# Side-chain substitutions in a nanobody directed at a bacterial NTF2-like domain

The target is an NTF2-like N-terminal transpeptidase domain-containing protein from Flavobacteriaceae, possibly a single domain of it.

Target sequence: MKDKAKAIIEHFLNTWKSNNFTGMYELTQQTWKSKHSKKQFKKLLTIKGSNPSRLKSFKVTEIKEFMPTVYDADIVLMIGGNRKKVTARLVCETEPYKPSVDGEFGVNPISLIKNLY

Starting nanobody: QVKLEESGGGSVQAGGSLRLSCAASGHTSSRNVLGWFRQVPGKEREGVARIFSAYGLIWYADSVRDRFTISQDNAKNTVYLQMNSLKLEDTAIYYCTLYINPDPDEWDFTQVWGQGTQVTVSS

The two are predicted to dock like this:
């Protein structure tokens, strides 16, 4: 579970470095995605933080289990010339509103953006 | 307004058992996460156990896994911590906590704390 969560958050952050909004959106939590479009995701990321081309580097410093299906990743970001410490939440789901260890992890974008600014 | 009241703390010899209770007033939903933290004086609080009964999810810290059991009675708005095979290192103030998550797609929370109950384990 922890290794799967790490793989997904690293993929999400690398996709951010590549300025790939569509790829980032596909890696978001299924529950969140069920209520929000790609356009809304792009707007959220642009308004709340730097556009994806501004992410220079990252380091995932720790991953902790909150629940069997919920993991928190502590991250140091280099964004907009600044070092930021954030925590991103990942939820493993088979469907929207269906947390399960048999699912796929997705990044909750509100958890990340909430602490970015 | 949610309030949490812990009870059941006390002194026990190593190897013994205690059961902590936490009554939540104003608790309205199984969508909240309930849990227990503990704090040894001079150290940071550490999580002990969490229950999210809406999804049947339970978490335990490695140090208490297989010795402690968390359970919830939604009809009484009460969460329990059964502590068995108690060790000297389990001596701490135990806090009940509630994580309010009104929107599951955020999985963010406001955390409410009880006043704490002392557990003392002696040899």
């Amino acid at each position: 579970m922890k290794d799967k969560a790490k793989a997904i958050i690293e993929h999400f952050l690398n996709t951010w470095k590549s300025n790939n909004f569509t790829g980032m959106y596909e890696l978001t939590q299924q529950t969140w995605k069920s209520k929000h479009s790609k356009k809304q995701f792009k707007k959220l990321l642009t308004i709340k933080g730097s556009n994806p081309s501004r992410l220079k580097s990252f380091k995932v410093t720790e991953i902790k289990e909150f629940m069997p299906t919920v993991y928190d990743a502590d991250i140091v970001l280099m964004i907009g010339g600044n070092r930021k410490k954030v925590t991103a939440r990942l939820v493993c789901e088979t469907e929207p509103y269906k947390p399960s260890v048999d699912g796929e992890f997705g990044v909750n974008p509100i958890s990340l953006i909430k602490n970015l600014y | 307004q949610v309030k949490l009241e812990e009870s059941g703390g006390g002194s026990v010899q190593a190897g013994g058992s205690l059961r902590l209770s936490c009554a939540a007033s104003g608790h309205t939903s199984s969508r909240n996460v309930l849990g227990w933290f503990r704090q040894v004086p001079g150290k940071e609080r550490e999580g002990v156990a969490r229950i999210f009964s809406a999804y049947g999810l339970i978490w335990y810290a490695d140090s208490v896994r297989d010795r402690f059991t968390i359970s919830q009675d939604n009809a009484k708005n009460t969460v329990y911590l059964q502590m068995n095979s108690l060790k000297l290192e389990d001596t701490a103030i135990y806090y009940c906590t509630l994580y309010i998550n009104p929107d599951p797609d955020e999985w963010d929370f406001t955390q409410v704390w009880g006043q704490g109950t002392q557990v003392t384990v002696s040899s």

The site spans strand residues of the target, including Glu65, Phe66, Met67 and Arg89, loop residues such as Pro99 and Asn108, and the helical Ile110 and Lys114. Numbering runs sequentially along each chain, without an antibody scheme. Substitutions are always in the binder, and the residues they contact belong to the target. All structures, and all judgments of whether binding rises, falls or holds, come from computation rather than measurement.

## 1. Phe52Met and Glu106Asp

Phe52 in CDR2 grazes target Met67, while Glu106 in CDR3 rests on Ile110 and hydrogen-bonds to Asn108 through its backbone. Once both substitutions are introduced, the predicted interaction strengthens, and the mutant becomes the running best.

The new residues keep the same contacts, and binder Phe109 leaves target Arg89. A backbone bond can survive a shorter side chain, but nothing here explains the gain.

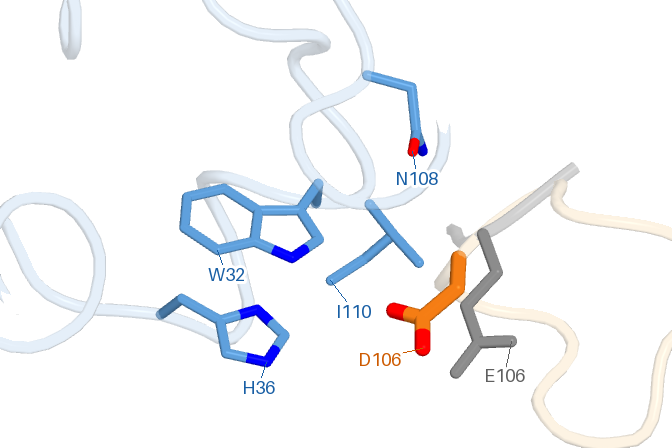
Glu106Asp beside Trp32, His36, Asn108 and Ile110, with the old side chain gray, the new one orange and target residues blue. Here and below, any dashes link polar atoms that lie close in one sampled model; some don't hold up in repeat predictions, and the text doesn't count them.

## 2. Val33Ile and Pro104Leu

Val33 in CDR1 lies against target Phe66, and Pro104 in CDR3 has no steady partner. Applied together, the substitutions are predicted to benefit binding, and both are carried forward.

Ile33 reaches Met67 as well as Phe66. Leu104 packs against Tyr97 and forms a backbone hydrogen bond to Gln29. Added nonpolar contact may help at either position, and replacing proline also frees the backbone.

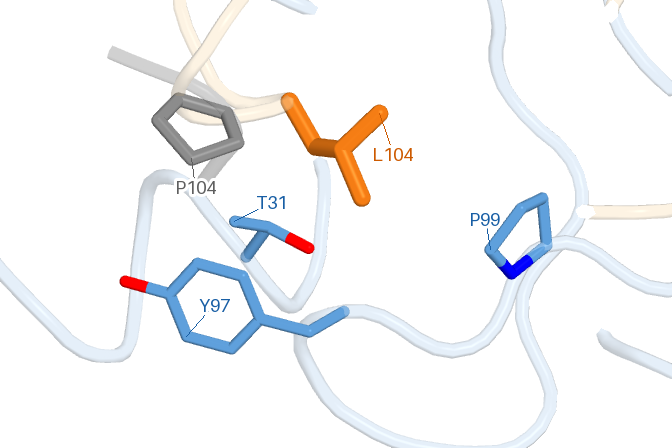
Pro104Leu near target Thr31, Tyr97 and Pro99, with the old binder laid onto the new pose.

## 3. Arg31Phe, Gly56Arg and Pro102Thr

The three original residues, one in each CDR, make no lasting contact with the target. With the replacements swapped in, the nanobody ends up a weaker predicted binder, and the running best stands.

The new side chains also find no partner, yet Ile33 loses target Met67 and Leu104 loses its bond to Gln29. The effect is probably indirect, through loop shape.

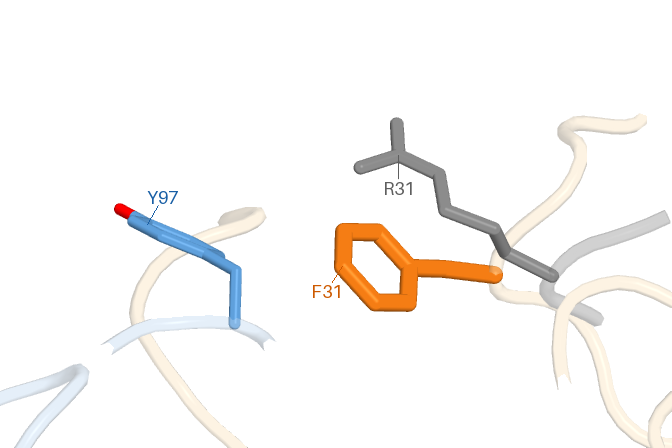
Arg31Phe with target Tyr97.

## 4. Ile58Leu and Phe109Val

Ile58 in CDR2 brushes target Met67 and Pro68, and Phe109 in CDR3 leans on Phe66. The computed effect of this pair on binding is essentially null, and neither is kept.

Leu58 remains as peripheral as its isomer, while Val109 has no steady contact. The ring at 109 therefore appears dispensable, at least in this combination.

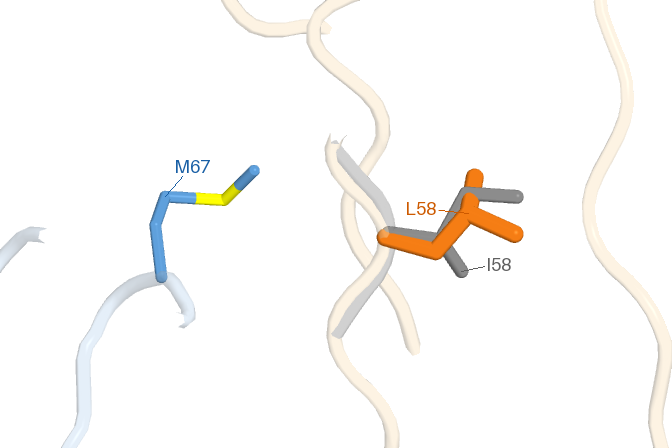
Ile58Leu beside target Met67.

## 5. Leu57Phe, Trp107Asp and Phe109Glu

Leu57 in CDR2 touches target Pro68 and Thr69, Trp107 in CDR3 covers Val70, Arg89 and Val91, and Phe109 meets Phe66. Once all three are replaced, the modelled interaction weakens, and the mutant is set aside.

Phe57 adds Pro99 to its contacts, Asp107 lies against Ile110 and Lys114 instead of the strands, and Glu109 only skims Arg89. A small carboxylate cannot replace an indole over two valines, which makes position 107 a plausible, though not isolated, cause.

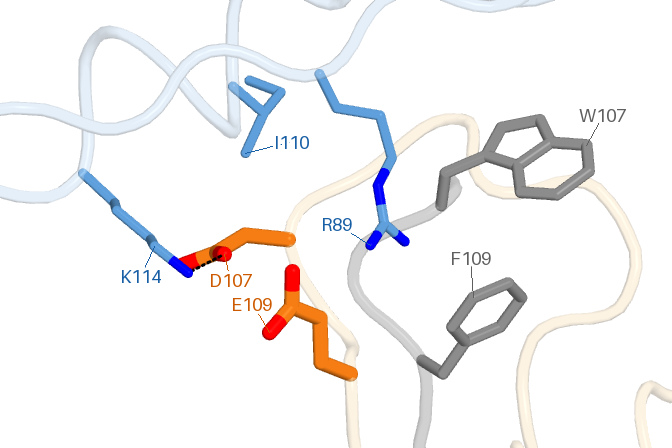
Trp107Asp and Phe109Glu near target Arg89, Ile110 and Lys114, with the old binder laid onto the new pose.

## 6. Trp59Ser and Tyr99Glu

Trp59 in CDR2 spans target Glu65, Phe66 and Met67, and binder Tyr99 in CDR3 also contacts Phe66. The two substitutions are predicted to be severely detrimental to binding and are discarded.

The mutant cannot be placed reliably on the target. Removing both aromatic rings probably strips Phe66 of much of its nonpolar cover, although their separate contributions are unknown.

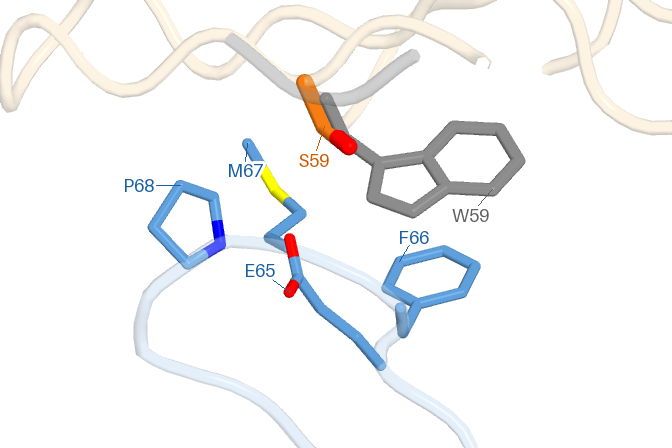
Trp59Ser beside target Glu65, Phe66, Met67 and Pro68.

## 7. Arg50Leu and Asp106Gln

Arg50 in CDR2 hydrogen-bonds to the backbone of target Phe66 and packs against Phe66 and Met67. Asp106 now only grazes Asn108 and Ile110. Swapping in leucine and glutamine yields a much weaker predicted binder, so the running best is unchanged.

No dependable pose emerges. Leucine can pack but its side chain cannot donate a hydrogen bond, which suggests that the loss at 50 matters more than the change at the loosely engaged 106.

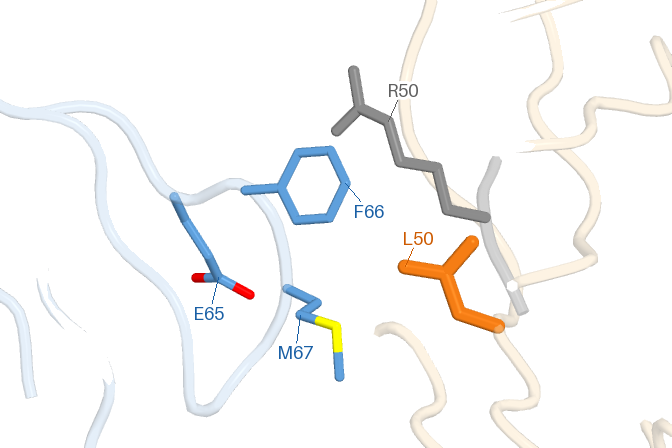
Arg50Leu beside target Glu65, Phe66 and Met67.

## 8. Arg50Glu and Leu104Trp

Arg50 holds the backbone of target Phe66, while Leu104 contacts Tyr97 and bonds to Gln29. The computed effect of these substitutions is strongly unfavorable, and neither is retained.

The binding mode is again unresolved. Glutamate removes the hydrogen-bond donor and would bring negative charge near target Glu65, and the bulk of Trp104 may add to the difficulty.

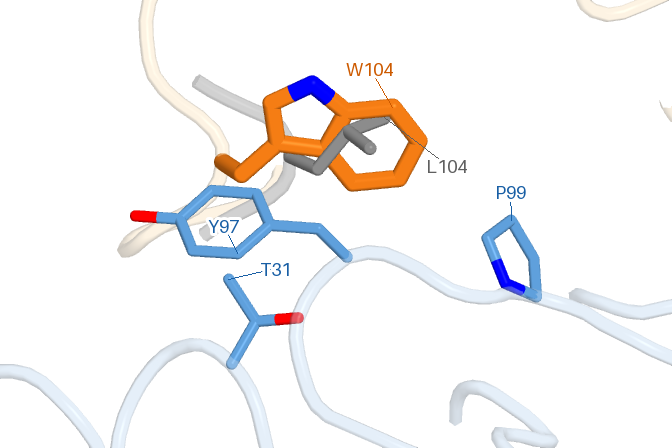
Leu104Trp near target Thr31, Tyr97 and Pro99.

## 9. Asn101Pro and Pro102Thr

Neither Asn101 nor Pro102, both in CDR3, steadily touches the target. Once the proline is moved one position earlier in this way, the predicted interaction strengthens, giving a new running best.

Both positions stay out of contact, but Leu104 now packs on target Ile110, Asp105 hydrogen-bonds to Asn108, and Leu57 trades Thr69 for Met67. The relocated proline may steer CDR3 toward the helix. Pro102Thr also occurs in mutant 3, so it does not ensure a gain by itself.

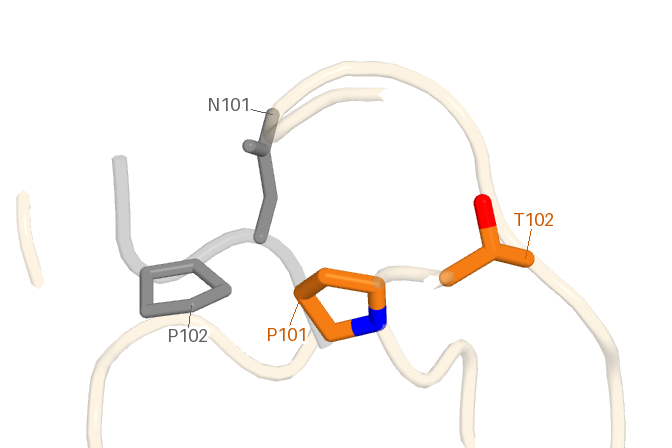
Asn101Pro and Pro102Thr, with no target residue close enough to be drawn.

## 10. Tyr55Phe and Asp105Arg

Tyr55 in CDR2 rests on target Pro99, and Asp105 bonds to Asn108 while touching Ile110. Applied to the running best, this pair is predicted to be highly detrimental and is not adopted.

Phe55 keeps Pro99, but Arg105 lies against Thr31, Lys35 and Tyr97, and Leu104 loses Ile110. A long cation seems ill suited to the Asn108 and Ile110 surface, though the missing tyrosine hydroxyl could also contribute.

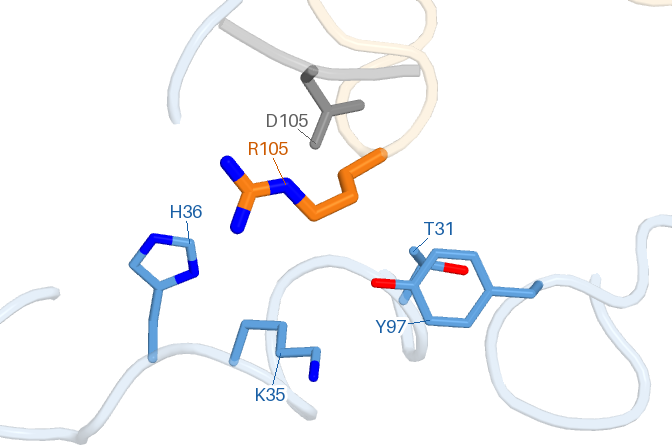
Asp105Arg near target Thr31, Lys35, His36 and Tyr97, with the old binder laid onto the new pose.

## 11. Tyr55Thr and Trp59Arg

Tyr55 contacts target Pro99, and Trp59 lies across Glu65, Phe66 and Met67. With threonine and arginine in their places, the nanobody ends up a far weaker binder in the model, and the running best stays.

Thr55 scarcely reaches Pro99. Arg59 keeps the tryptophan's partners and adds a salt bridge to Glu65. The new ion pair evidently does not compensate, perhaps because broad ring surfaces suit these positions better.

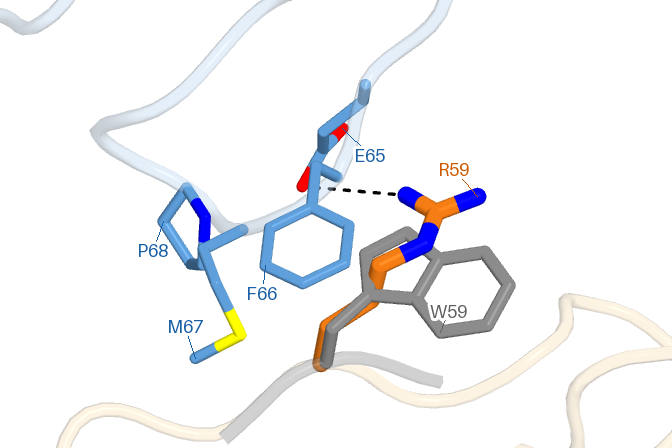
Trp59Arg beside target Glu65, Phe66, Met67 and Pro68.

## 12. Arg50Gln and Asp105Ser

Arg50 bonds to and packs against target Phe66, and Asp105 engages Asn108 and Ile110. The computed effect on binding is strongly unfavorable, and the pair is dropped.

The complex has no trustworthy pose. Glutamine can donate a hydrogen bond but lacks the reach and charge of arginine, while serine offers Ile110 little surface. Either deficit could be responsible.

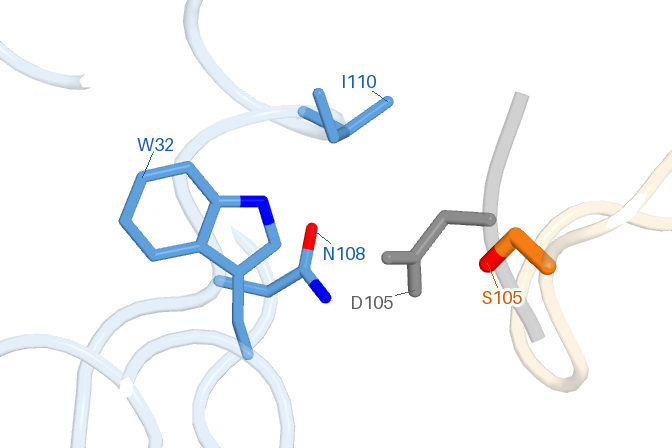
Asp105Ser near target Trp32, Asn108 and Ile110, with the mutant laid onto the earlier pose.

## 13. Arg50Ser, Asp105Gly and Asp108Asn

Arg50 contacts target Phe66, Asp105 contacts Asn108 and Ile110, and binder Asp108 in CDR3 forms a salt bridge with Lys114. Once these substitutions are introduced, the predicted interaction weakens sharply, and none is carried forward.

The nanobody finds no settled position. Two hydrogen-bonding side chains are cut back and the salt bridge loses its negative charge, so the cause cannot be assigned to one change.

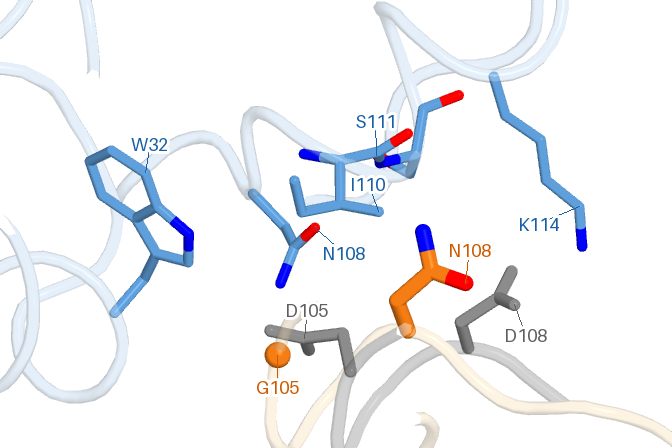
Asp108Asn and Asp105Gly near target Trp32, Asn108, Ile110, Ser111 and Lys114.

## 14. Leu104Phe, Asp105Lys and Asp106Thr

Leu104 and Asp105 both touch target Ile110, Asp105 bonds to Asn108, and Asp106 pairs with Lys35. This set is predicted to be very detrimental to binding, leaving the running best in place.

Phe104 has no steady partner, Lys105 moves to Gln29, Thr31 and Tyr97, and Thr106 meets Trp32 and Asn108. Binder Asp108 loses its salt bridge to Lys114. As with Arg105, a cation at 105 accompanies withdrawal from the helix, which may explain the loss.

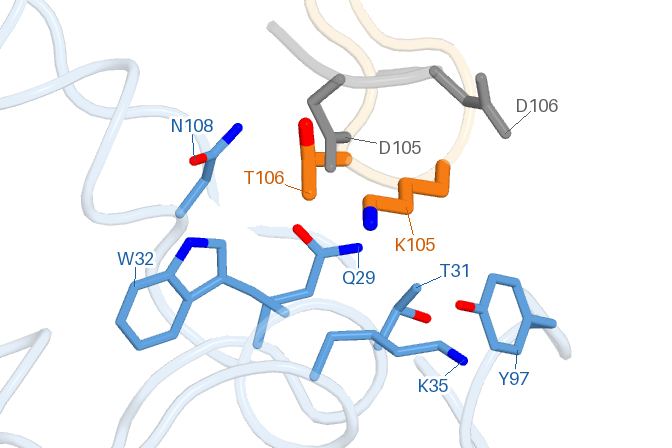
Asp105Lys and Asp106Thr near target Gln29, Thr31, Trp32, Lys35, Tyr97 and Asn108, with the old binder laid onto the new pose.

## 15. Ile51Phe, Asp103Pro and Asp105Phe

Ile51 in CDR2 brushes target Met67, Asp103 in CDR3 has no steady partner, and Asp105 contacts Asn108 and Ile110. Swapping in all three produces a stronger predicted binder, which becomes the running best.

Phe51 stays marginal and Pro103 out of contact, but Phe105 packs against Asn108, Ile110 and Ser111. Asp106 gains a hydrogen bond to Gln29, although it approaches the like-charged Glu93. Aromatic packing at 105 is the most visible explanation, and loop stiffening by Pro103 may also help.

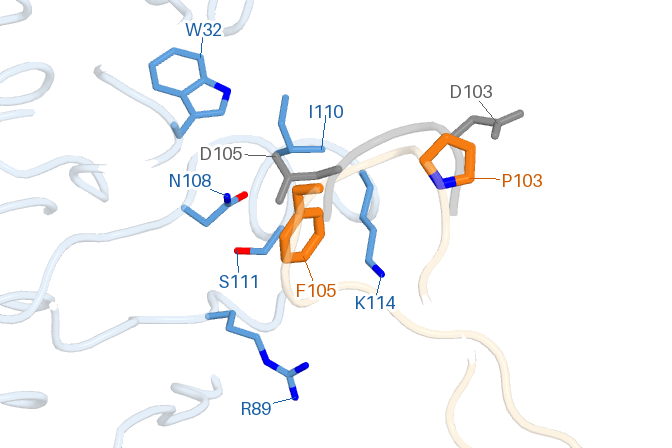
Asp105Phe and Asp103Pro near target Trp32, Arg89, Asn108, Ile110, Ser111 and Lys114.

## 16. Leu104Gly and Phe105Ser

Leu104 and Phe105 share target Ile110, and the ring also covers Asn108 and Ser111. The computed effect of shrinking both is strongly unfavorable, so the substitutions are not kept.

Gly104 makes no lasting contact, Ser105 hardly reaches Ile110, and Asp106 loses its bond to Gln29. This supports a need for nonpolar bulk against the helix, though glycine may also loosen the loop.

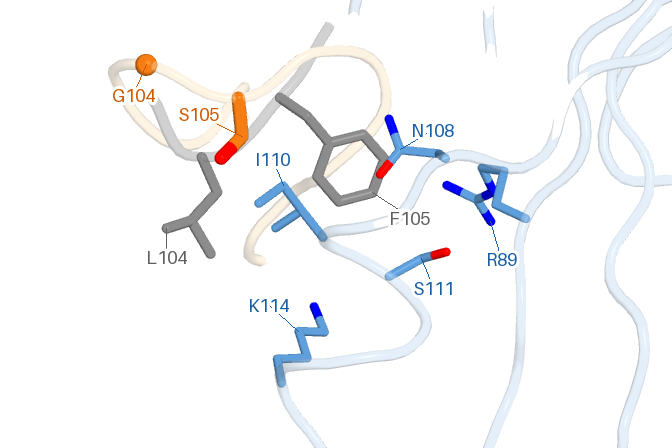
Phe105Ser and Leu104Gly near target Arg89, Asn108, Ile110, Ser111 and Lys114.

## 17. Asp106Pro and Phe109Asn

Asp106 bonds to target Gln29 and sits close to Glu93, while Phe109 rests on Phe66. Once both are replaced, the modelled interaction weakens greatly, and the running best stands.

Pro106 contacts Tyr97, Asn109 has no steady partner, and Phe105 slips off Asn108 and Ser111. Since Val109 loses the same Phe66 contact without apparent cost in mutant 4, distortion by proline is the likelier cause, although a polar residue at 109 may also be unsuitable.

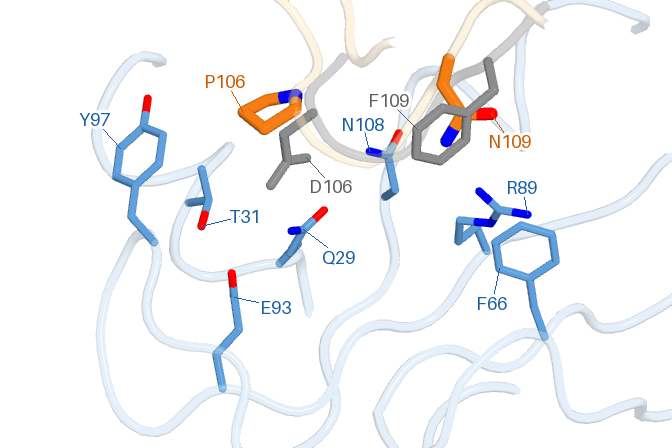
Asp106Pro and Phe109Asn near target Gln29, Thr31, Phe66, Arg89, Glu93, Tyr97 and Asn108.

## The resulting design and what the target favors

The best design overall is mutant 15, which accumulates the substitutions of mutants 1, 2, 9 and 15. It is predicted to bind far better than the starting nanobody, with a confidently modelled interface.

Final sequence: QVKLEESGGGSVQAGGSLRLSCAASGHTSSRNILGWFRQVPGKEREGVARFMSAYGLIWYADSVRDRFTISQDNAKNTVYLQMNSLKLEDTAIYYCTLYIPTPLFDWDFTQVWGQGTQVTVSS

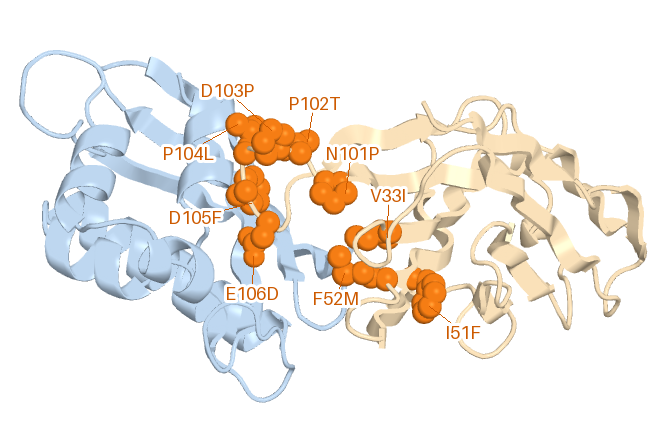
The final complex, with the target pale blue, the binder pale orange and side chains that differ from the start as orange spheres.

Every mutant combines substitutions, so preferences at single positions remain inferences. Around target Phe66 and Met67, the predictions favor arginine at binder position 50, bonded to the target backbone and accompanied by the nonpolar or aromatic Ile33, Leu57, Trp59 and Tyr99. They also favor keeping Tyr55 on target Pro99 and Trp107 over Val70 and Val91.

At the helix, they favor leucine at 104 and phenylalanine at 105 against target Ile110, with an acid at 108 facing Lys114. Aspartate is the preferred residue tried at 106, despite nearby Glu93, and prolines at 101 and 103 may shape the loop without touching the target. Conservative change at 58 and a smaller nonpolar residue at 109 appear tolerable.

The predictions argue against replacing Arg50, since every such mutant loses a reliable pose, and against exchanging the aromatics at 55, 59, 99 and 107 for polar or charged residues. They likewise disfavor cations or very small residues at 105, glycine or aromatics at 104, and proline at 106.